The target is a bacterial lipid/polyisoprenoid-binding YceI-like domain-containing protein.

Target sequence: MHTVRRLAPTAALVASLLSSLGAAAADRYQVDPVHTFVLFRVQHLGLSYSYGRFTQVDGTFSVDEGDLAKSAVELTIRADSIATQDAKRDAHLNSPDFFNSKAFPVIRFVGKRFARGADGHLQVTGDLTLHGVTREITLPMDHVGEGKDPWGGYRSGYEGRVSLKRTDYGMDFMVGPVGETVELILAVEGIRQ

Starting minibinder sequence: GPTQEEVLEWNKKNARIILERGYSNEETSERVRQLDFTAAPFGVRVEYDPERREIRVYKADEA

Predicted structure:
């Protein structure tokens, strides 16, 4: 007399596997500071533009194309890495007149919301902390490309442009001779972790 | 380009910022020289009196 005990397929196991598949995270990227550029320009005397950059940029990002709400970004910039081709101007920009880099050594952006624009651009809304002042901004970013690199890794790059008012961040000195509007180019490349 | 009146008003505001920060006479003089240099093409002068710790901003044709 054979009693065959049938175990039902483990619905909990199948549900666990389906839940795991639905919870898969997007790739995480570490910013490559050597291939990342934070460029800016301001008007000088209303006659021309003066350009500069920050040379020390770091951070992480993850863009989940299947669910943008799961995306994340954090960028940090050393304020004292500012470079304008003139050491005296760089020193003045680091002083209390401008960045006050001893008091506010880190410029930070933390993403809060990711959305796709009508033209396919990635809109990243987050908190920018600059000169000790935090304000919400939106960065329109283009995905330039991604792929295998020749060093055995995988890379992803984004570029965007945004304008800020430096007076919104308490940088009021020399408004007039130095423009209030700061135009930024953000070129970020990351290495998949 | 900016008008002379705009340059005058910018430099009055910038002079106030310098004084509010309480810089030394040397630091104030250096900042005032920068303002004066940028203002001079528009006929505006910026001068520091270290004895009174006052900054004057004026049209050169009215001095």
């Amino acid at each position: 007399m054979h009693t065959v005990r049938r175990l039902a397929p483990t619905a909990a196991l199948v549900a666990s596997l389906l839940s795991s598949l639905g919870a898969a995270a997007a790739d995480r990227y570490q910013v490559d500071p050597v291939h990342t550029f934070v460029l800016f320009r301001v008007q000088h005397l209303g006659l021309s533009y003066s350009y500069g950059r920050f040379t020390q940029v770091d951070g992480t990002f993850s863009v989940d194309e299947g669910d943008l709400a799961k995306s994340a970004v954090e960028l940090t910039i050393r304020a004292d890495s500012i470079a304008t081709q003139d050491a005296k101007r760089d020193a003045h920009l680091n002083s209390p007149d401008f960045f006050n880099s001893k008091a506010f050594p880190v410029i930070r952006f933390v993403g809060k919301r990711f959305a796709r624009g009508a033209d396919g651009h990635l809109q990243v809304t987050g908190d920018l902390t600059l000169h000790g002042v935090t304000r919400e901004i939106t960065l329109p970013m283009d995905h330039v490309g991604e792929g295998k690199d020749p060093w055995g890794g995988y890379r992803s790059g984004y570029e965007g442009r945004v304008s800020l008012k430096r007076t919104d961040y308490g940088m009021d000195f020399m408004v007039g001779p130095v423009g209030e509007t700061v135009e930024l180019i953000l070129a970020v490349e990351g290495i998949r972790q | 380009g900016p008008t002379q009146e705009e340059v005058l008003e910018w430099n009055k505001k910038n002079a106030r910022i310098i004084l509010e920060r309480g810089y030394s006479n040397e630091e104030t003089s250096e900042r005032v020289r920068q303002l004066d240099f940028t203002a001079a093409p528009f006929g505006v002068r910026v001068e520091y009196d270290p004895e009174r710790r006052e900054i004057r901003v004026y049209k050169a044709d009215e001095a």

Every structure and every effect on binding described here is a computational prediction, not a measurement.

The first design carries Asn14Phe, in the binder's first helix, where the asparagine lies against target Met174 and hydrogen-bonds to its backbone. It ranks level with the starting binder, which remains the reference. The phenylalanine rests on target Phe173, Met174 and Pro177, and this added nonpolar contact may offset the lost hydrogen bond.

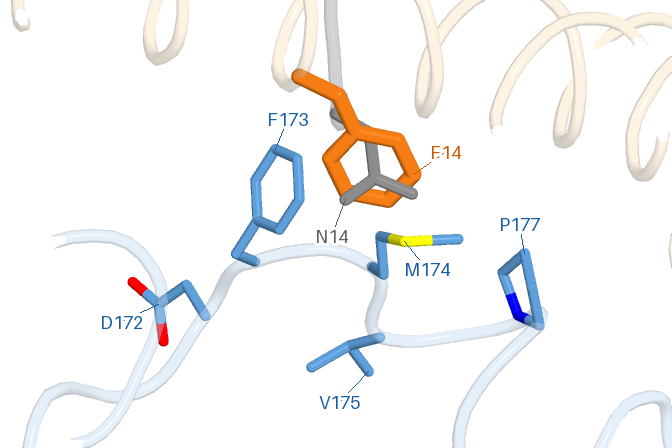
Asn14Phe, with the old side chain in gray, the new one in orange and target residues, including Phe173, Met174 and Pro177, in blue. In every panel, a dashed line is a polar contact in that particular model; the description keeps to bonds found in a majority of the models.

Trp10Ile and Gln34Met come together, replacing a first-helix tryptophan that contacts target Gly176 and a second-helix glutamine that only grazes target His92. The predicted effect is positive, and this design becomes the reference. Ile10 meets target Val175, while Met34 reaches Leu45, Met174 and Pro177. Binder Asn14 gains a hydrogen bond to the Val175 backbone, and Lys13 forms a salt bridge with target Asp172, although binder Arg31 loses its bridge to Asp97. Better coverage of the target's nonpolar loops is a plausible cause, but the two mutations cannot be separated.

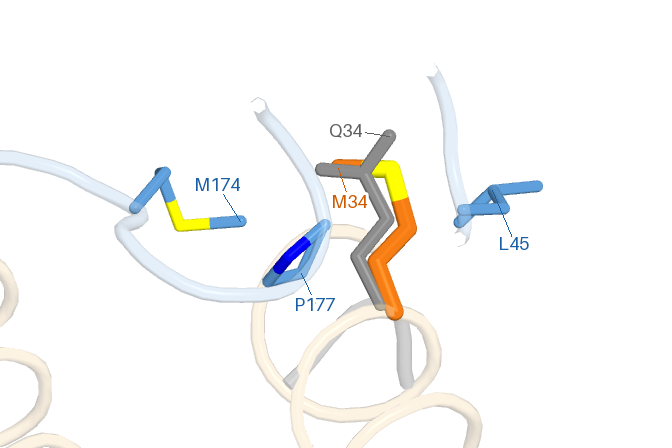
Gln34Met near target Leu45, Met174 and Pro177, with the old binder laid onto the new pose.

Phe37Ile changes a second-helix residue that sits against target Leu45 and Leu47. The design ranks worse and is dropped. Isoleucine keeps no consistent contact with the target, probably because it is too short to reach the leucines that the ring covers.

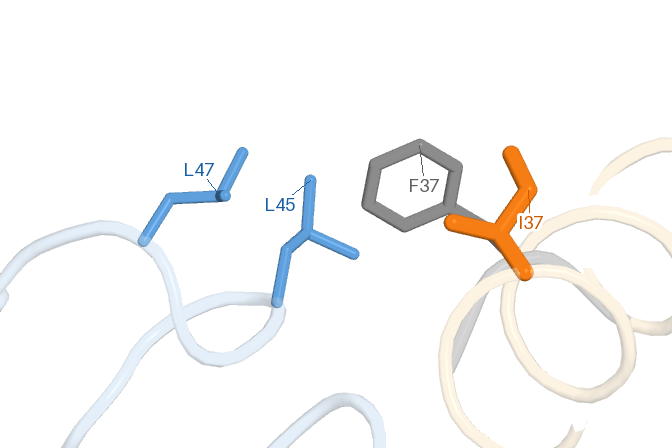
Phe37Ile beside target Leu45 and Leu47.

Asn14Phe is tried again, now that the asparagine hydrogen-bonds to the target backbone at both Met174 and Val175. Here it is expected to reduce affinity, so Asn14 stays. The ring lies along target Asp172 through Val175 but cannot replace those bonds, and binder Ile10 loses touch with Val175. The same mutation seems to cost more once the asparagine is better engaged.

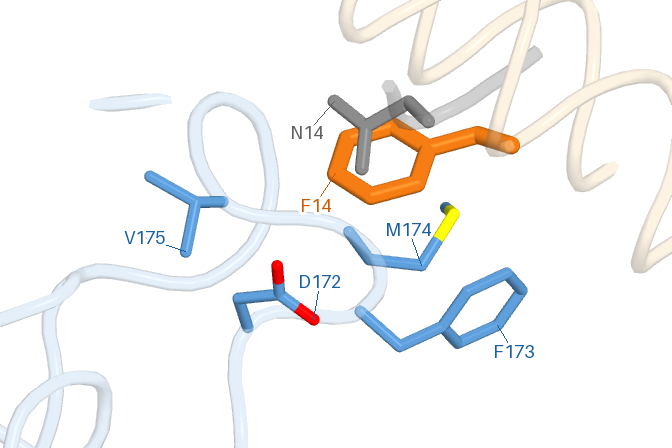
Asn14Phe alongside target Asp172, Phe173, Met174 and Val175.

Lys13Arg alters the first-helix lysine that lies against target Asp172 and forms a salt bridge with it. The ranking is essentially unchanged, and the reference stands. Arginine still touches Asp172 but without the bridge, which suggests that this ion pair contributes little in the current setting.

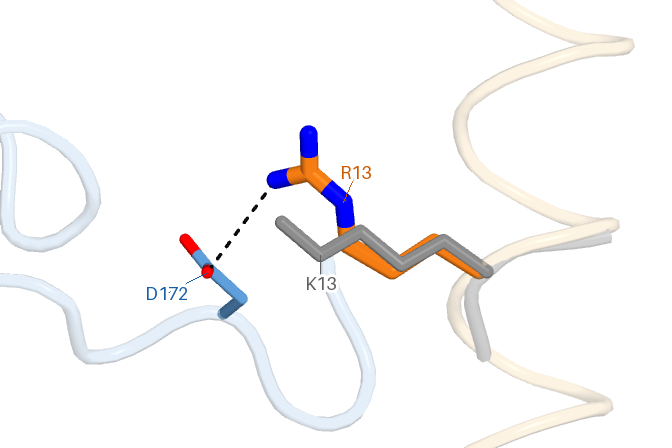
Lys13Arg next to target Asp172.

The next design combines Arg21Asn and Met34Leu. Arg21, in the first helix, hydrogen-bonds to the backbone of target Pro96 and pairs with the charge of Asp97, while Met34 touches Leu45, Met174 and Pro177. The predicted effect is negative, and neither mutation is kept. Asn21 offers only a hydrogen bond to Asp97, and Leu34 no longer reaches Leu45. Both replacements have less reach than the originals, and either could be responsible.

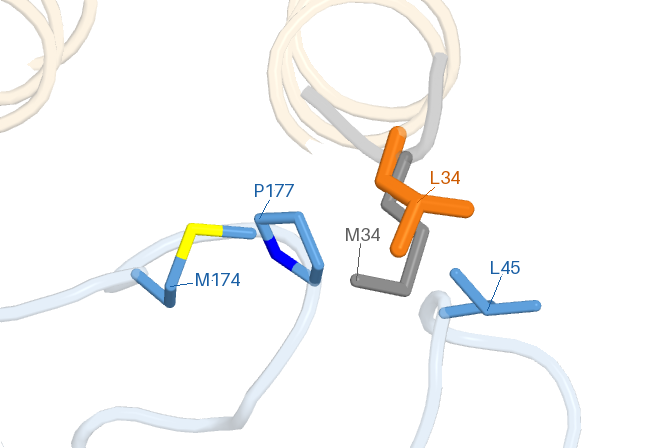
Met34Leu among target Leu45, Met174 and Pro177.

Arg21Tyr on its own replaces the same arginine, the partner of target Pro96 and Asp97. This design ranks worse than the reference and is set aside. Tyrosine leans on Asp97 but makes neither the salt bridge nor the backbone hydrogen bond, so bulk appears to be a poor substitute for a positively charged donor.

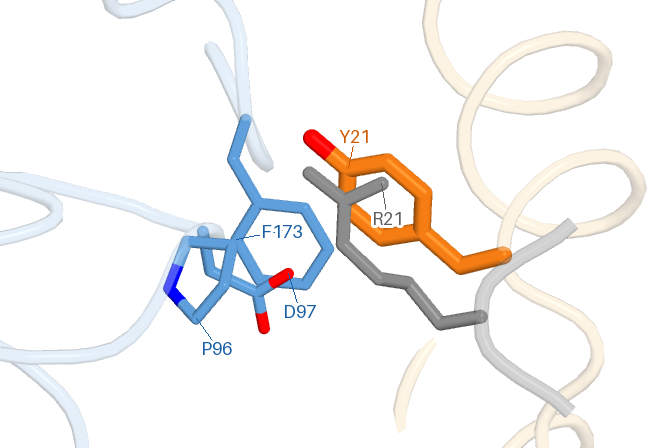
Arg21Tyr near target Pro96, Asp97 and Phe173.

Met34Ile swaps one nonpolar residue for another at the spot facing target Leu45, Met174 and Pro177. It is expected to reduce affinity sharply and is discarded. The binder can no longer be placed on the target with confidence, so there are no reliable contacts to read. Isoleucine branches close to the backbone and may fit poorly where a slender, flexible chain fits well.

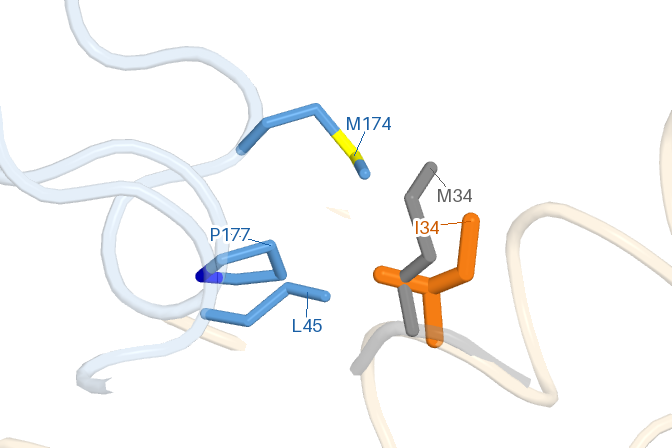
Met34Ile with target Leu45, Met174 and Pro177.

Glu62Lys reverses a charge in the binder's C-terminal tail, which has no persistent contact with the target. The predicted effect is neutral, and the glutamate stays. Lysine makes no lasting contact either, as expected for a position away from the interface.

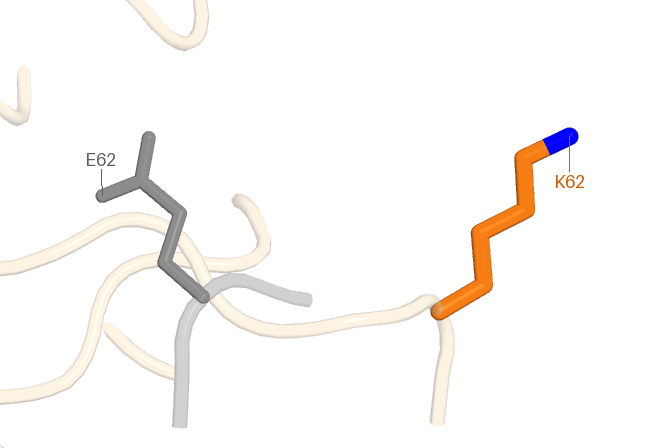
Glu62Lys, with the old binder laid onto the new pose and no target residue close enough to draw.

Ile10Phe and Lys13Tyr put aromatic rings in the first helix, at the residues that touch target Val175 and Asp172, respectively. The design ranks about the same and is not adopted. Phe10 keeps the Val175 contact, and Tyr13 gives up the salt bridge while lying against Asp172 and Phe173. Elsewhere, binder Arg21 and Tyr23 lose their hydrogen bonds to target Pro96 and Asp97, so gains and losses may cancel.

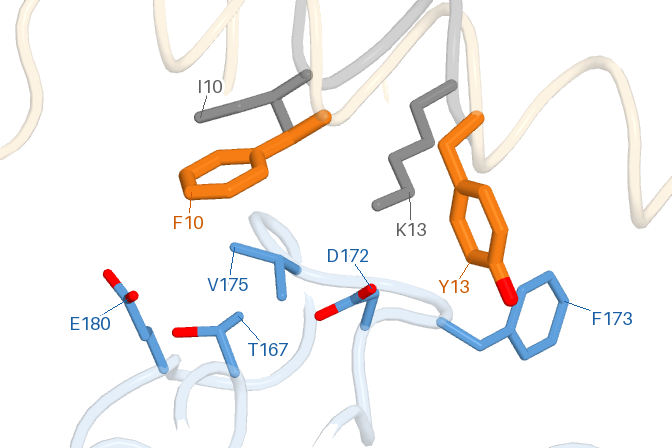
Lys13Tyr and Ile10Phe near target Asp172, Phe173 and Val175.

Ile18Glu and Phe37Asp change a first-helix residue resting on target Phe173 and the second-helix ring covering Leu45 and Leu47. The predicted effect is strongly negative, and both are rejected. No trustworthy binding pose emerges. Placing carboxylates against nonpolar surfaces is probably costly, since they must shed water without gaining a partner, though the share of each mutation is unknown.

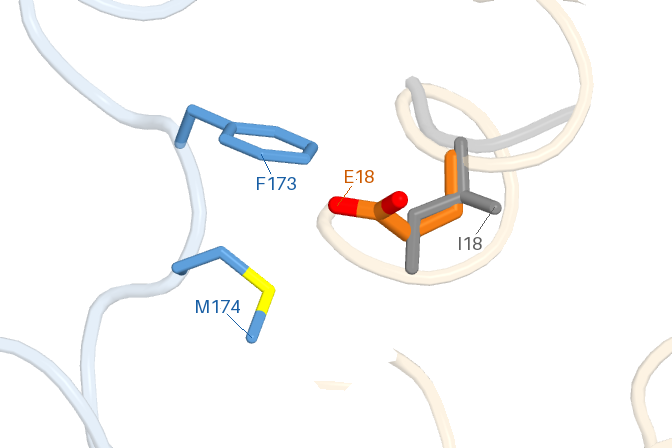
Ile18Glu near target Phe173 and Met174, with the variant laid onto the earlier design's pose.

Lys13Gln is paired with Pro41Lys. The lysine forms the salt bridge with target Asp172, whereas the proline, in the second helix, has no stable target contact. Together they are expected to enhance affinity, and this design is the new reference. Gln13 only brushes Asp172 and Lys41 stays clear of the target, though binder Ile18 now also meets Met174. These contacts hardly explain the gain. Removing a proline could steady the helix, but that mutation is not tested alone.

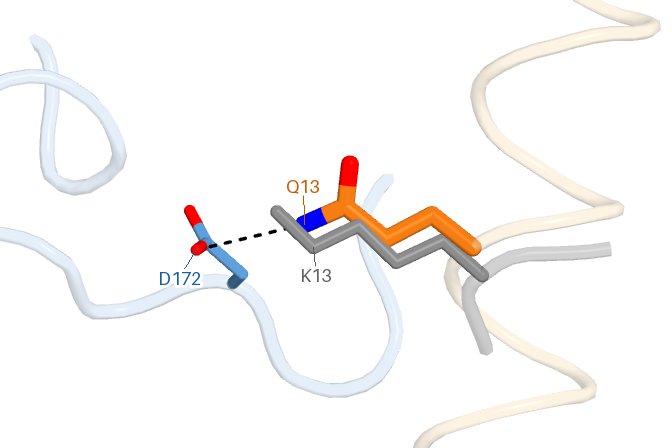
Lys13Gln beside target Asp172.

Asn14Met replaces the asparagine that hydrogen-bonds to the backbone of target Met174 and Val175. The design ranks far worse, and the asparagine is retained. Methionine touches Phe173 and Met174 without making those bonds, and binder Ile10, Ile17 and Ile18 lose their contacts with Val175, Asp172 and Met174, respectively. The small amide probably helps seat the first helix against this loop.

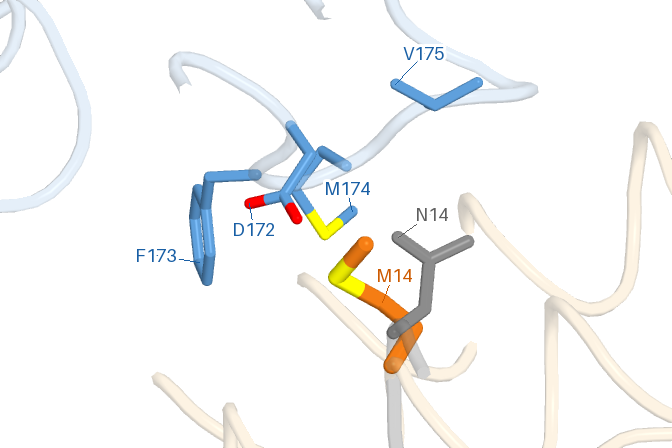
Asn14Met along target Asp172, Phe173, Met174 and Val175.

Leu35Tyr enlarges a second-helix residue in contact with target Met174 and Pro177. Affinity is predicted to fall, so Leu35 remains. Tyrosine touches the same partners, but binder Asn14 and Ile18 lose their hold on Met174, including the asparagine's hydrogen bond to its backbone. The larger ring may crowd the space that the two helices share around this methionine.

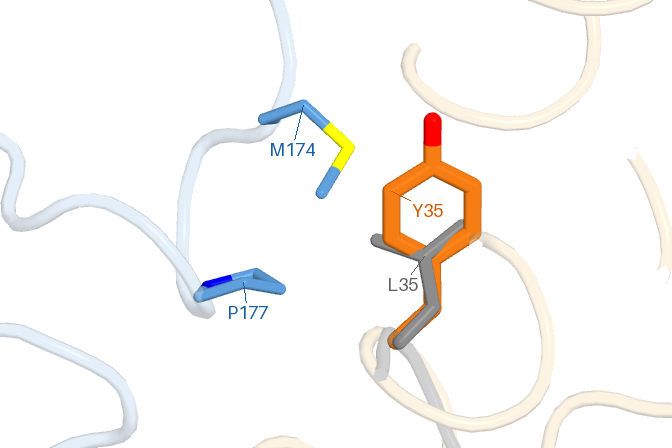
Leu35Tyr against target Met174 and Pro177.

Arg21His returns to the arginine that engages the target's Pro96 backbone and Asp97 carboxylate. The predicted effect is negative and large, and the reference is kept. Histidine hydrogen-bonds to Asp97 but loses both the salt bridge and the link to Pro96. Like asparagine and tyrosine, it lacks arginine's combination of reach and reliable positive charge, although the contacts do not show why the drop is so steep.

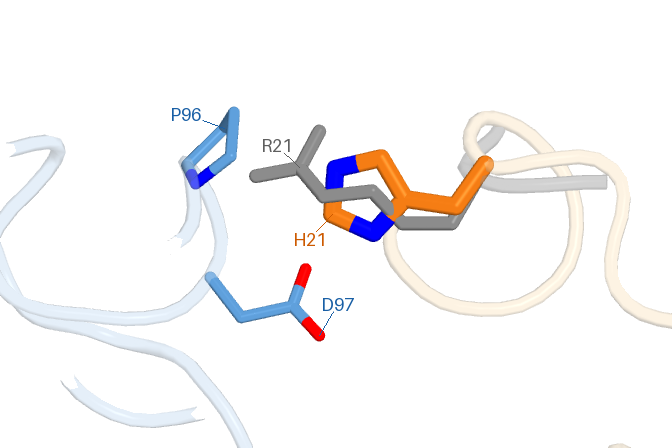
Arg21His facing target Pro96 and Asp97.

Met34Glu introduces a charge where the methionine touches target Leu45, Met174 and Pro177. The ranking barely moves, and Met34 stays. Glutamate keeps Leu45 and Pro177 but loses Met174, while binder Arg31 gains contact with Phe173. Given the isoleucine result, a flexible chain without a branch near the backbone may matter more here than being strictly nonpolar.

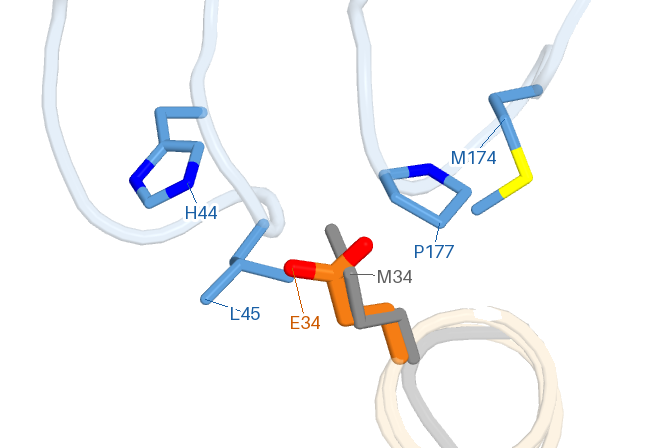
Met34Glu among target His44, Leu45, Met174 and Pro177.

Arg31Phe changes a second-helix arginine that lies against target Met174 and, in this reference, forms no salt bridge. The design ranks better and takes over as the reference. Phenylalanine contacts target His92, Phe173 and Met174, although binder Ile18 and Tyr23 lose touch with Met174 and Phe173, respectively. An aromatic ring likely suits this largely nonpolar patch better than an unpaired charge does.

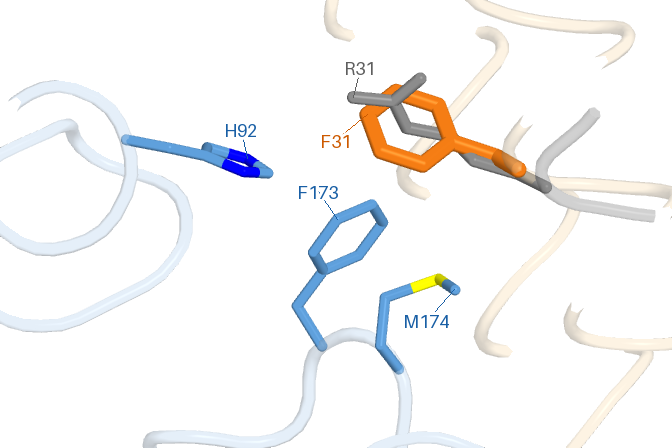
Arg31Phe with target His92, Phe173 and Met174.

Gln13Lys restores the original residue at a position where the glutamine now touches target Asp172 and hydrogen-bonds to it. The mutation is expected to enhance affinity and is carried forward. The salt bridge to Asp172 returns, as do the contacts of binder Ile18 with Met174 and Tyr23 with Phe173. Charge pairing and the recovered packing may both help. This also hints that Pro41Lys drove the earlier joint gain, though the surrounding sequence has since changed.

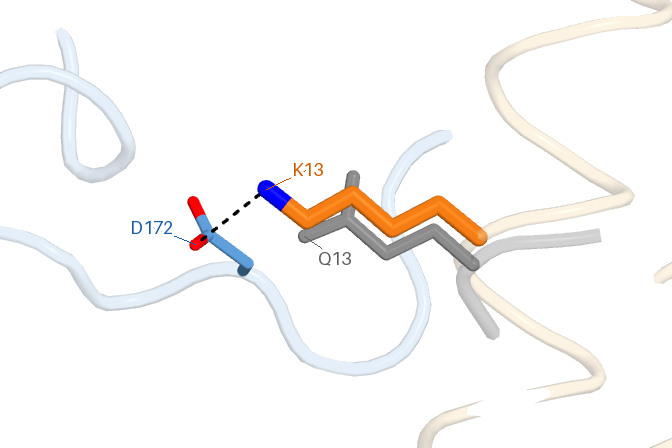
Gln13Lys next to target Asp172.

This last design is the best overall. It carries Trp10Ile, Arg31Phe, Gln34Met and Pro41Lys, ranks far better than the starting binder and has a confidently predicted interface.

Final sequence: GPTQEEVLEINKKNARIILERGYSNEETSEFVRMLDFTAAKFGVRVEYDPERREIRVYKADEA

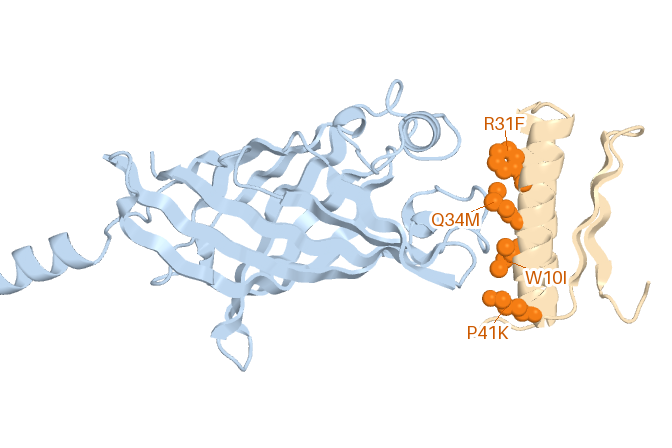
The whole final complex, with the target in pale blue, the binder in pale orange and the side chains that differ from the start as orange spheres.

The predictions favor a binder that covers the target loop from Asp172 to Pro177 with nonpolar side chains and anchors it with well-placed polar ones. Binder Ile10, Ile17, Ile18, Leu35 and Thr38 line this loop, an aromatic ring at position 31 joins target His92, Phe173 and Met174, and Phe37 reaches Leu45 and Leu47. Position 34 does well with a long, flexible chain such as methionine, with glutamate tolerated.

Among the binder's polar residues, the predictions favor Asn14 for hydrogen bonds to the backbone of target Met174 and Val175, and Arg21 for the Pro96 backbone and Asp97. Tyr23, in the adjoining binder loop, adds hydrogen bonds to target His92 and Asp97. Lysine at position 13 pairs with Asp172 and is preferred to glutamine in the final setting, though this position accepts other residues.

The predictions weigh against replacing Arg21 or a well-engaged Asn14, putting isoleucine at 34 or 37, enlarging Leu35 to tyrosine, and placing acidic residues at 18 and 37 together.